Minibinder mutations against a bacterial catalase

The binder covers a mostly helical surface of a bacterial catalase. Aromatic and aliphatic side chains fill the middle of this patch, with lysine and arginine at its edges. The binder is a 72-residue minibinder of three helices. Every structure and every effect on binding described here comes from a prediction model's assessment of the interface, and none is measured.

Target sequence: MYLLKYLKYVLRHKWYVMLACFQHGLIWRGITHDLSKLRSSEFFPYAWYFYGPEPNTRDESGYYKPTDTGDKAFDFAWLLHQKRNRHHWQFWVLPEDGGGVKVLEMKENDRVEMVCDWIGAGMAISGRRTVRPWWDANRHKMQLHPDTEGWIERWVEMQAKGG

Starting binder sequence: QDELSPEEEELVAFLARAPGVLIVVRRLRGSGDPESREKIRELYRLVVAGFRRLFGDDDPFGFDFIREVFFN

Predicted complex (target, then binder):
């Protein structure tokens, strides 16, 4: 029953993100985090992608594998998710008409929710809240404004010193 | 048309009620009286019991995290 397996994962992940958001003073964002995953345009393509007959997995770091599997429904659901949710760094990457890319600085509450999302993903996947190993392994995969990246590094240092 | 299984209904109900519980806990922590502290413990036990029923016992970091939110 792949739909139930996916639903259980999504709700466990949402639970942990909500806890992390509450600890960081983000009450409403914790409540509303990733509700878009319950929309049919995201829920069913994601459930099929991760729990269907030929399931795909996130890598050890929690990132989607970059290989195009030919799953156009998942690709579109992933795009919708990024565009619907400001706590994903991809939301802040602006392709310009001239062919270049401008990377915008994430707003404070959006980047706090992003790190809470990383905490929740770690809890849901591996049972760990620490972000430093994941951040070090994956920061090169992100396009972040320098001020956003600097803020994340300081936050990760503070988590390591006392959570 | 698909109905939710009993397990799916339990998952949804837990998630629907959890924000209210956390908000109530935050208010109770602010008051500090003995009745409020006992209510926080009661809500904690309910949340832990619900979490254990839905996700099992083999997530010690998950239970530790819940405790931190309620008491720290």
């Amino acid at each position: 029953m792949y739909l139930l397996k996916y639903l259980k994962y999504v709700l466990r992940h949402k639970w942990y993100v909500m806890l992390a958001c509450f600890q960081h003073g983000l009450i409403w964002r914790g409540i509303t985090h990733d509700l878009s995953k319950l929309r049919s345009s995201e829920f069913f393509p994601y459930a099929w992608y991760f729990y269907g007959p030929e399931p795909n997995t996130r890598d050890e770091s929690g990132y989607y594998k970059p290989t195009d599997t030919g799953d156009k429904a998942f690709d579109f659901a992933w795009l919708l998710h990024q565009k619907r949710n400001r706590h994903h760094w991809q939301f802040w990457v602006l392709p310009e008409d001239g062919g270049g890319v401008k990377v915008l600085e994430m707003k404070e509450n959006d980047r706090v929710e992003m790190v809470c999302d990383w905490i929740g993903a770690g809890m849901a996947i591996s049972g760990r809240r620490t972000v430093r190993p994941w951040w070090d392994a994956n920061r090169h995969k992100m396009q972040l404004h320098p001020d956003t990246e600097g803020w994340i590094e300081r936050w990760v240092e503070m988590q390591a010193k006392g959570g | 048309q698909d109905e939710l299984s009993p397990e799916e209904e339990e998952l949804v109900a837990f998630l629907a009620r959890a924000p209210g519980v956390l908000i109530v806990v935050r208010r109770l922590r602010g008051s500090g009286d003995p009745e409020s502290r006992e209510k926080i413990r009661e809500l904690y036990r309910l949340v832990v019991a619900g979490f254990r029923r839905l996700f099992g016992d083999d997530d010690p970091f998950g239970f530790d995290f819940i405790r931190e939110v309620f008491f720290n």

Each candidate is made from and compared with the parent sequence, the best design up to that point. Mutations are always in the binder, and target residues are labelled as such.

1. A18->G/L54->D/F65->L scores far below the parent sequence, here the starting binder. In the parent, A18 lies against target W15, the backbone of L54 hydrogen-bonds to target K8, and F65 in helix 3 nestles among target Y16, L19, A20, Q23, I119, M123 and R129. The candidate has no reliable pose. Losing the ring at 65 is a plausible cause, but the mutations cannot be separated.

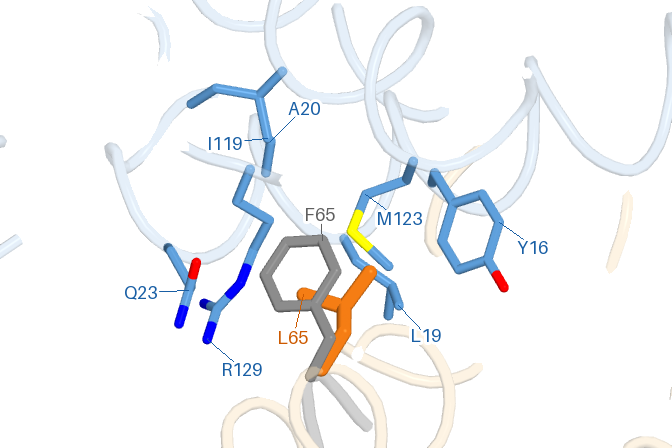
F65->L laid onto the parent's pose near target Y16, L19 and M123, with the old side chain gray, the new one orange and target residues blue. Throughout, dashed lines are the polar contacts of just the one model drawn; the text goes by what most predictions agree on, which may be fewer bonds.

2. With F65->S alone, computed binding goes down steeply. The model cannot place the binder with confidence. A small polar serine probably leaves empty the largely hydrophobic pocket that phenylalanine occupies.

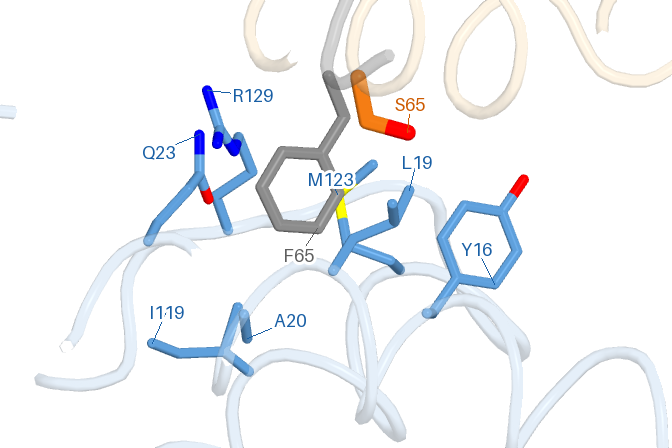
F65->S among target Y16, L19, Q23 and M123.

3. F51->L/F65->W ranks worse than the parent. F51 in helix 2 rests on target W15 and Y16, and leucine gives up that aromatic pairing, while tryptophan brings a larger ring to the pocket. No dependable pose emerges, so either mutation could be responsible.

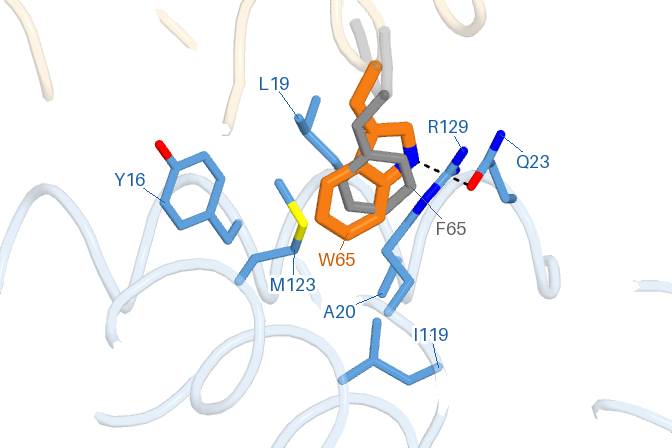
F65->W with target Y16, L19, Q23 and R129.

4. L22->F/I23->V/L54->H underperforms by a wide margin in silico. In helix 1 of the parent, L22 touches target M18, L19 and F22, and I23 touches target F22 and I27. Enlarging one and shortening the other may spoil this hydrophobic fit, but the placement is uncertain and histidine at 54 could also contribute.

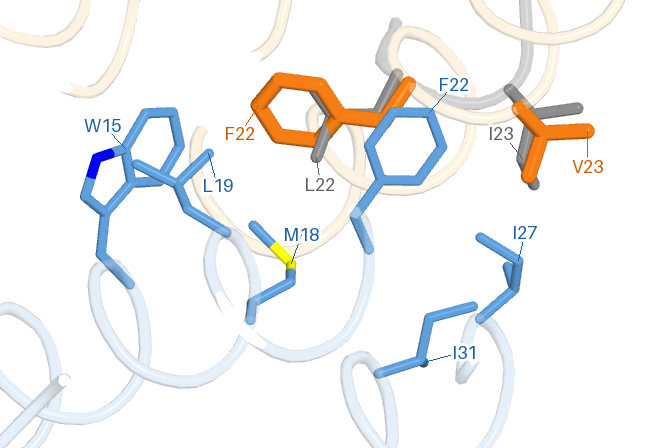
L22->F/I23->V facing target M18, L19, F22 and I27.

5. E8->K/L11->I/I66->G comes out far behind in the prediction, without a settled pose. The parent's E8 lies on target L4 and L7, its L11 on target K8 and L11, and its I66 on target W15. Glycine removes the side chain that meets W15 and may loosen helix 3, while lysine adds positive charge near target K8. Neither effect is isolated.

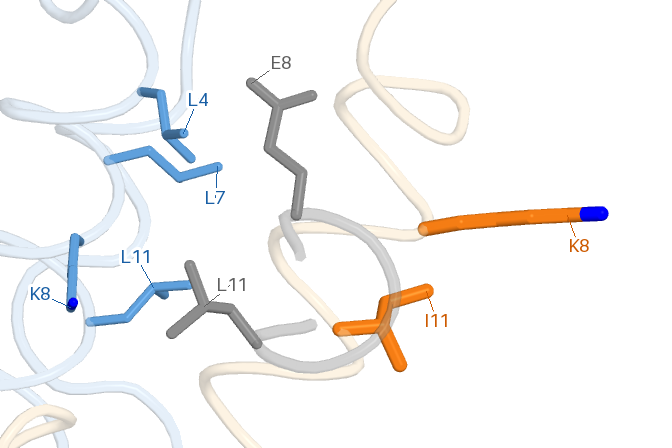
E8->K/L11->I laid onto the parent's pose beside target L4, L7, K8 and L11.

6. Computed binding goes down sharply for L15->V/A18->I. In the parent, L15 meets target L11 and A18 meets target W15. Both replacements are branched close to the backbone, which helices tend to disfavor, and isoleucine may crowd the tryptophan. With no trustworthy pose, these remain inferences.

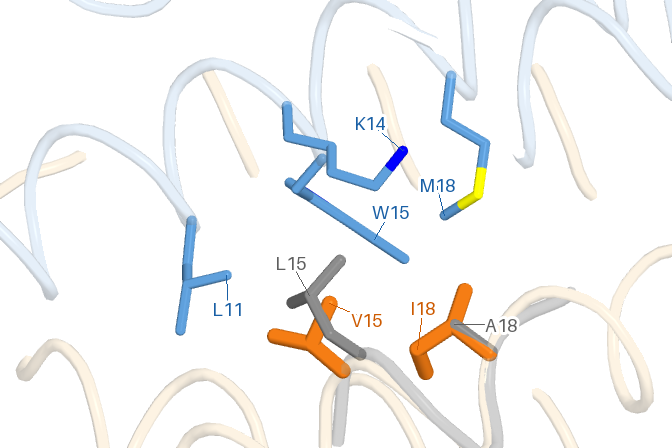
L15->V/A18->I near target L11, K14, W15 and M18.

7. F65->Y scores below the parent and yields no reliable placement. The ring is kept and only a hydroxyl is added, so aromatic character alone is not enough. The pocket may offer no partner for a polar group at the ring's tip.

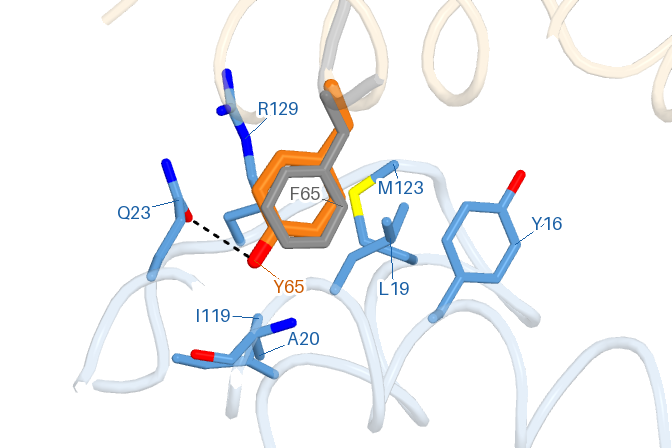
F65->Y among target Y16, A20, I119 and M123.

8. F61->E outperforms the parent by a large margin in silico. Phenylalanine at this helix 3 position touches only target G127, in a loop. Glutamate keeps that contact, reaches target M123 and R129, and forms a salt bridge with R129. An acid appears to suit this positively charged edge much better than a hydrophobic ring. The candidate becomes the parent sequence.

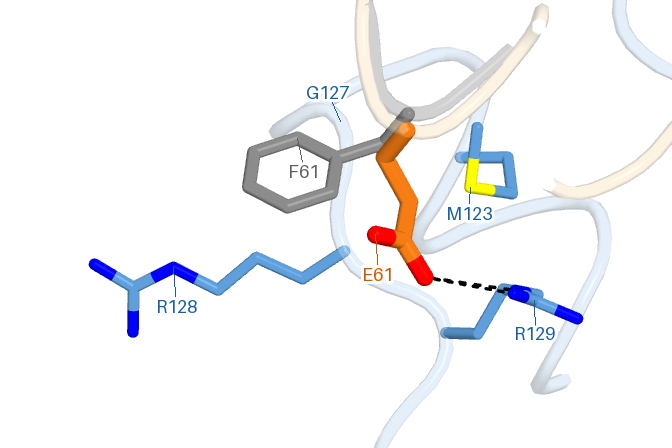
F61->E beside target M123, G127, R128 and R129.

9. E61->F/G62->A ranks far worse than the new parent, and its pose is uncertain. Restoring phenylalanine removes the acid that pairs with target R129, which probably accounts for much of the drop. G62 only grazes target Y16 and M123, and the effect of alanine there cannot be read separately.

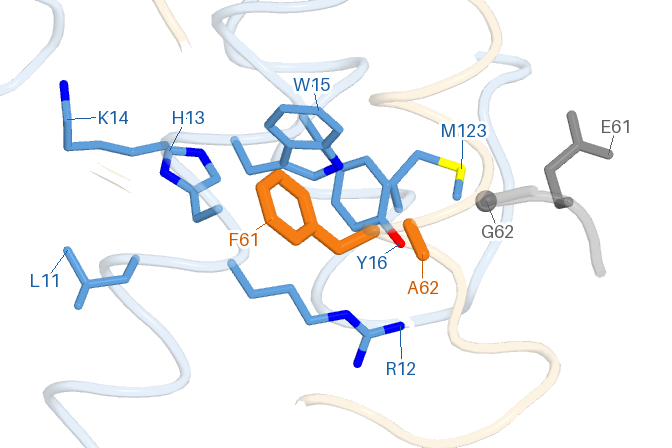
E61->F/G62->A laid onto the parent's pose, with target R12, W15, Y16 and M123.

10. F14->K/L15->A/F65->L comes out far behind in the prediction. The parent has F14 on target W15, L15 on target L11 and W15, and F65 in the pocket. Each mutation takes away hydrophobic surface, a likely reason why the model finds no convincing pose, though their shares are unknown.

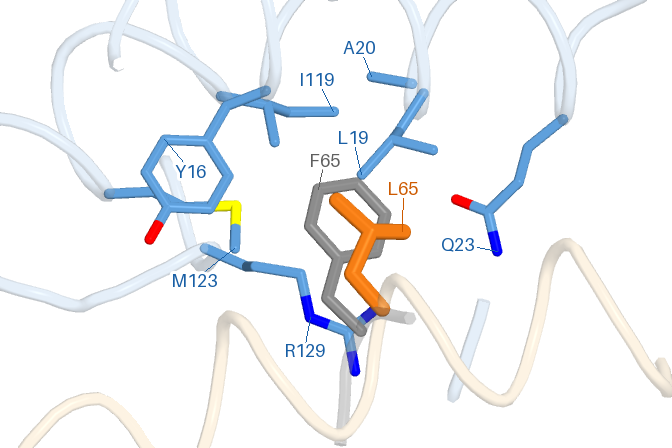
F65->L with target Y16, L19, I119 and M123.

11. With L15->I/P19->S/F65->W, computed binding goes up. W65 keeps the pocket contacts of phenylalanine and adds a hydrogen bond to target Q23, which the indole NH can donate. I15 holds target L11 but not W15, and S19 holds target M18 but not I31. Removing proline may also relax helix 1. Elsewhere, E7, V12 and L22 gain target L4, L7 and W15 respectively. E7 loses its salt bridge to target K8, L11 leaves target L11, and F14 leaves target W15. Since W65 also appears in candidate 3, its value may depend on context, and no single mutation can be credited. All three are carried forward.

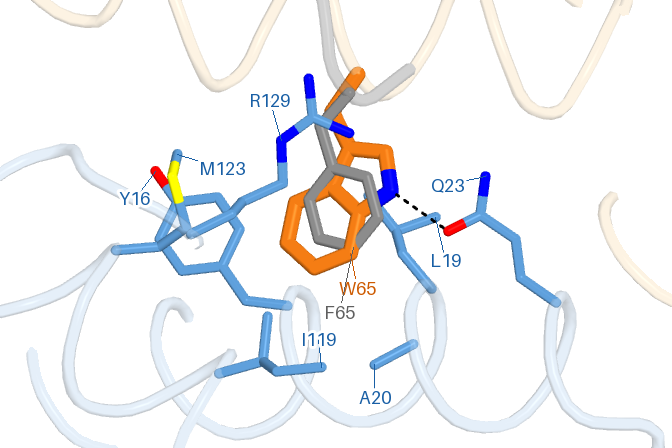
F65->W among target Y16, L19, Q23, M123 and R129.

12. A18->V/D59->Y scores far below the parent. Valine adds bulk where A18 meets target W15, and tyrosine replaces a loop aspartate that hydrogen-bonds to target Y16. Crowding at either site is possible, but there is no reliable pose to check.

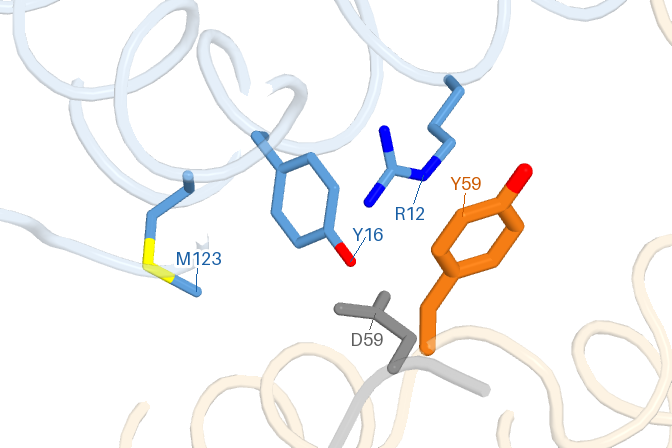
D59->Y near target R12, Y16 and M123.

13. E8->A/G62->A ranks better than the parent. A8 only brushes target L4 and L7, where glutamate made fuller contact, while A62 settles against target Y16, which glycine hardly reached. F14 regains target W15, and I15 adds target K14 and W15. V12 loses target L7, S19 loses target M18, and D59 loses its hydrogen bond to target Y16. The added methyl at 62 and alanine's preference for helices may both help, which would point to the loss of E61 as the trouble in candidate 9. Both alanines join the parent sequence.

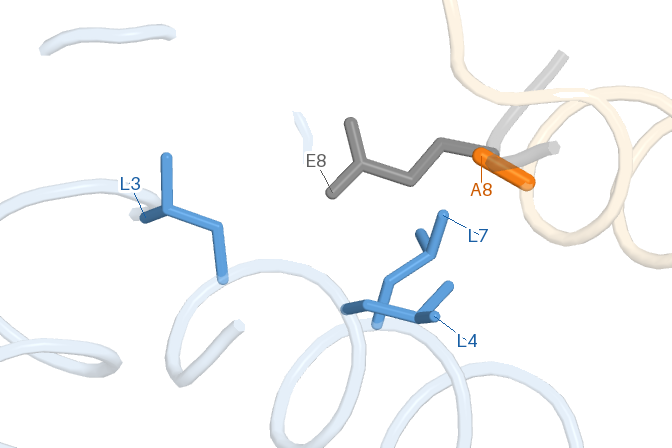
E8->A beside target L3, L4 and L7.

14. A18->M/F51->L/F55->Y underperforms heavily in silico and cannot be placed with confidence. Methionine lengthens the side chain facing target W15, leucine removes the ring against target W15 and Y16, and tyrosine adds a hydroxyl where F55 lies along target K8 and R12. F51->L is shared with candidate 3, which casts suspicion on it without isolating it.

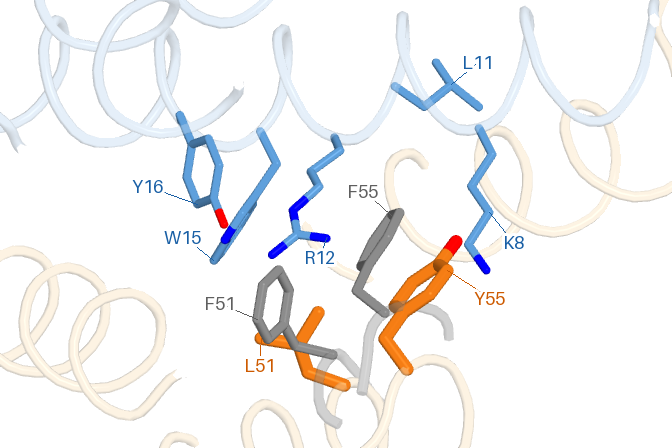
F51->L/F55->Y laid onto the parent's pose, with target K8, R12, W15 and Y16.

15. Computed binding goes down steeply with V24->E/G56->E, and no firm pose remains. Neither V24 in helix 1 nor G56 in the loop after helix 2 has a lasting target contact. The contacts therefore do not explain the result, and the binder's own fold may be affected.

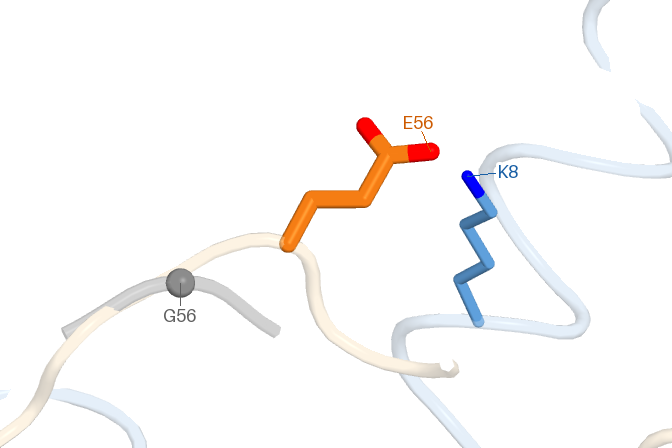
G56->E with target K8.

16. R29->K ranks about level with the parent. Neither side chain at this helix 1 position holds a contact with the target, and the charge is preserved. S19 regains target M18 with no evident benefit, and the parent stays as it is.

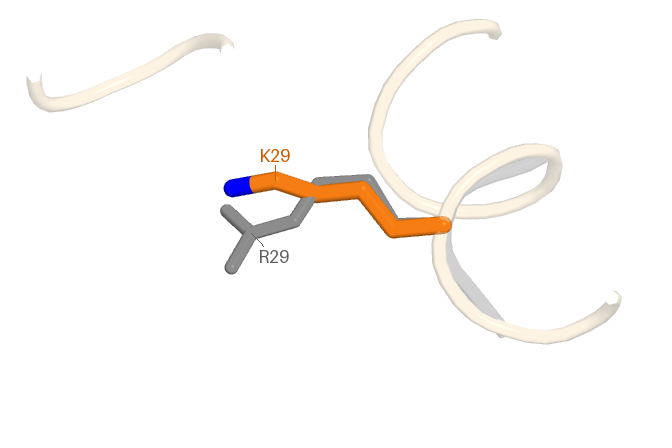
R29->K, with no target residue near enough to be drawn.

17. A18->G/V47->T comes out roughly even in the prediction. G18 only skims target W15 and M18, while T47 in helix 2, similar in shape to valine, keeps its contact with W15. S19 picks up target I31, and L22 trades target W15 for M18. Glycine at 18 is tolerated here, hinting that the other mutations drive the drop in candidate 1. Neither mutation is kept.

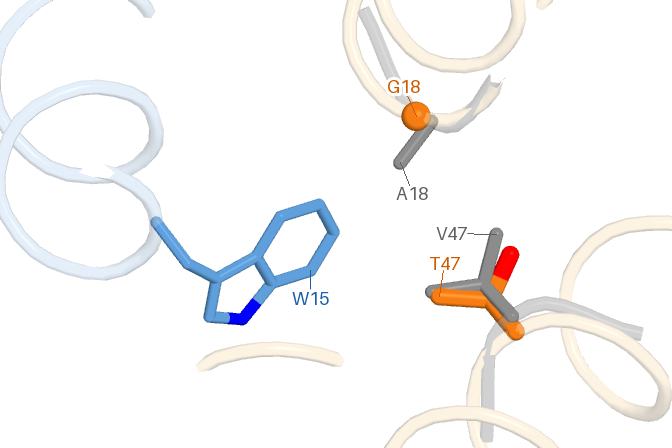
A18->G/V47->T around target W15.

18. L11->I/F55->I scores below the parent. The pose shifts, with I11 moving from target K8 to L7 and L38, and I55 keeping target K8 but exchanging R12 for L11. D2 gains hydrogen bonds to target R39 and S41, while E7, F14 and I15 lose target L4, W15 and L11 respectively. The new contacts at the binder's tip apparently do not make up for the disturbed packing.

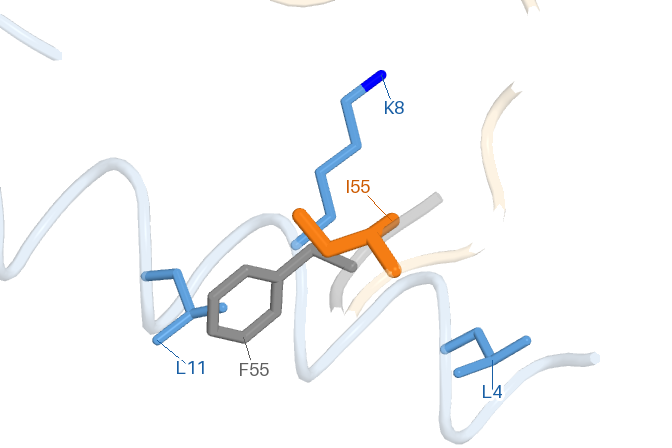
F55->I with target L4, K8 and L11, the parent laid onto the new pose.

19. G56->E on its own ranks far worse than the parent, with no dependable pose. This mutation is thus enough to account for candidate 15, leaving the effect of V24->E unknown. As G56 makes no steady target contact, the loop probably needs a backbone shape that glycine adopts more easily than glutamate.

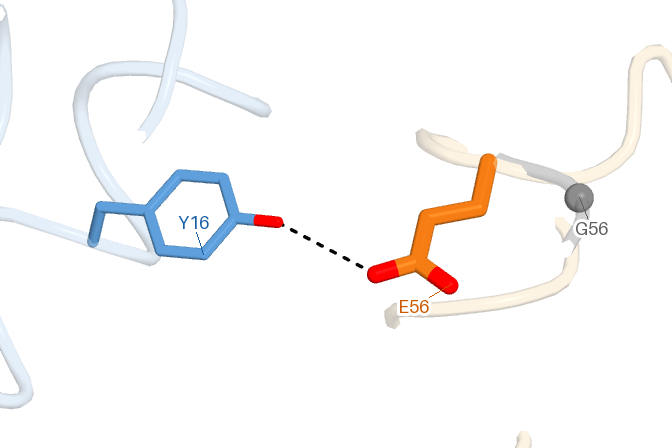
G56->E with target Y16.

The best design overall is candidate 13, which carries E8->A/L15->I/P19->S/F61->E/G62->A/F65->W relative to the start. It scores far above the starting binder, and its predicted interface is confident.

Final binder sequence: QDELSPEAEELVAFIARASGVLIVVRRLRGSGDPESREKIRELYRLVVAGFRRLFGDDDPEAFDWIREVFFN

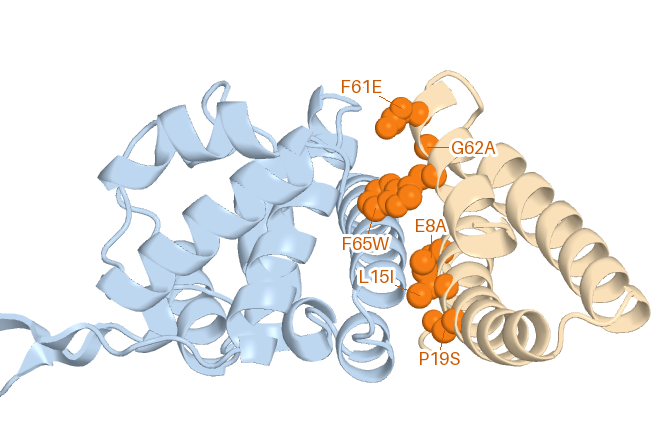
The final complex, with the target pale blue, the binder pale orange and side chains that differ from the start as orange spheres.

The predictions favor a binder that wraps target W15 in mostly hydrophobic side chains, here F14, I15, A18, L22, V47, F51 and I66. Position 18 is best kept small, since every candidate with a larger residue there falls far behind, although always alongside other mutations. At 65, the model favors phenylalanine or, in the final context, tryptophan, filling the pocket around target Y16, L19 and M123 and, with tryptophan, bonding to target Q23. Alanine fits at 62 against target Y16.

At the edges, the clearest predicted gain comes from glutamate at 61, which joins E68 in pairing with target R129. L11 and F55 lie along target K8, with F55 also covering R12, while L22 and I23 cover target F22.

The predictions argue against serine or tyrosine at 65, a return to phenylalanine at 61, and glutamate in place of G56, even though that glycine has no steady hold on the target. Leucine at 51 or 65 and isoleucine at 11 or 55 are also disfavored, on the weaker evidence of combined mutations.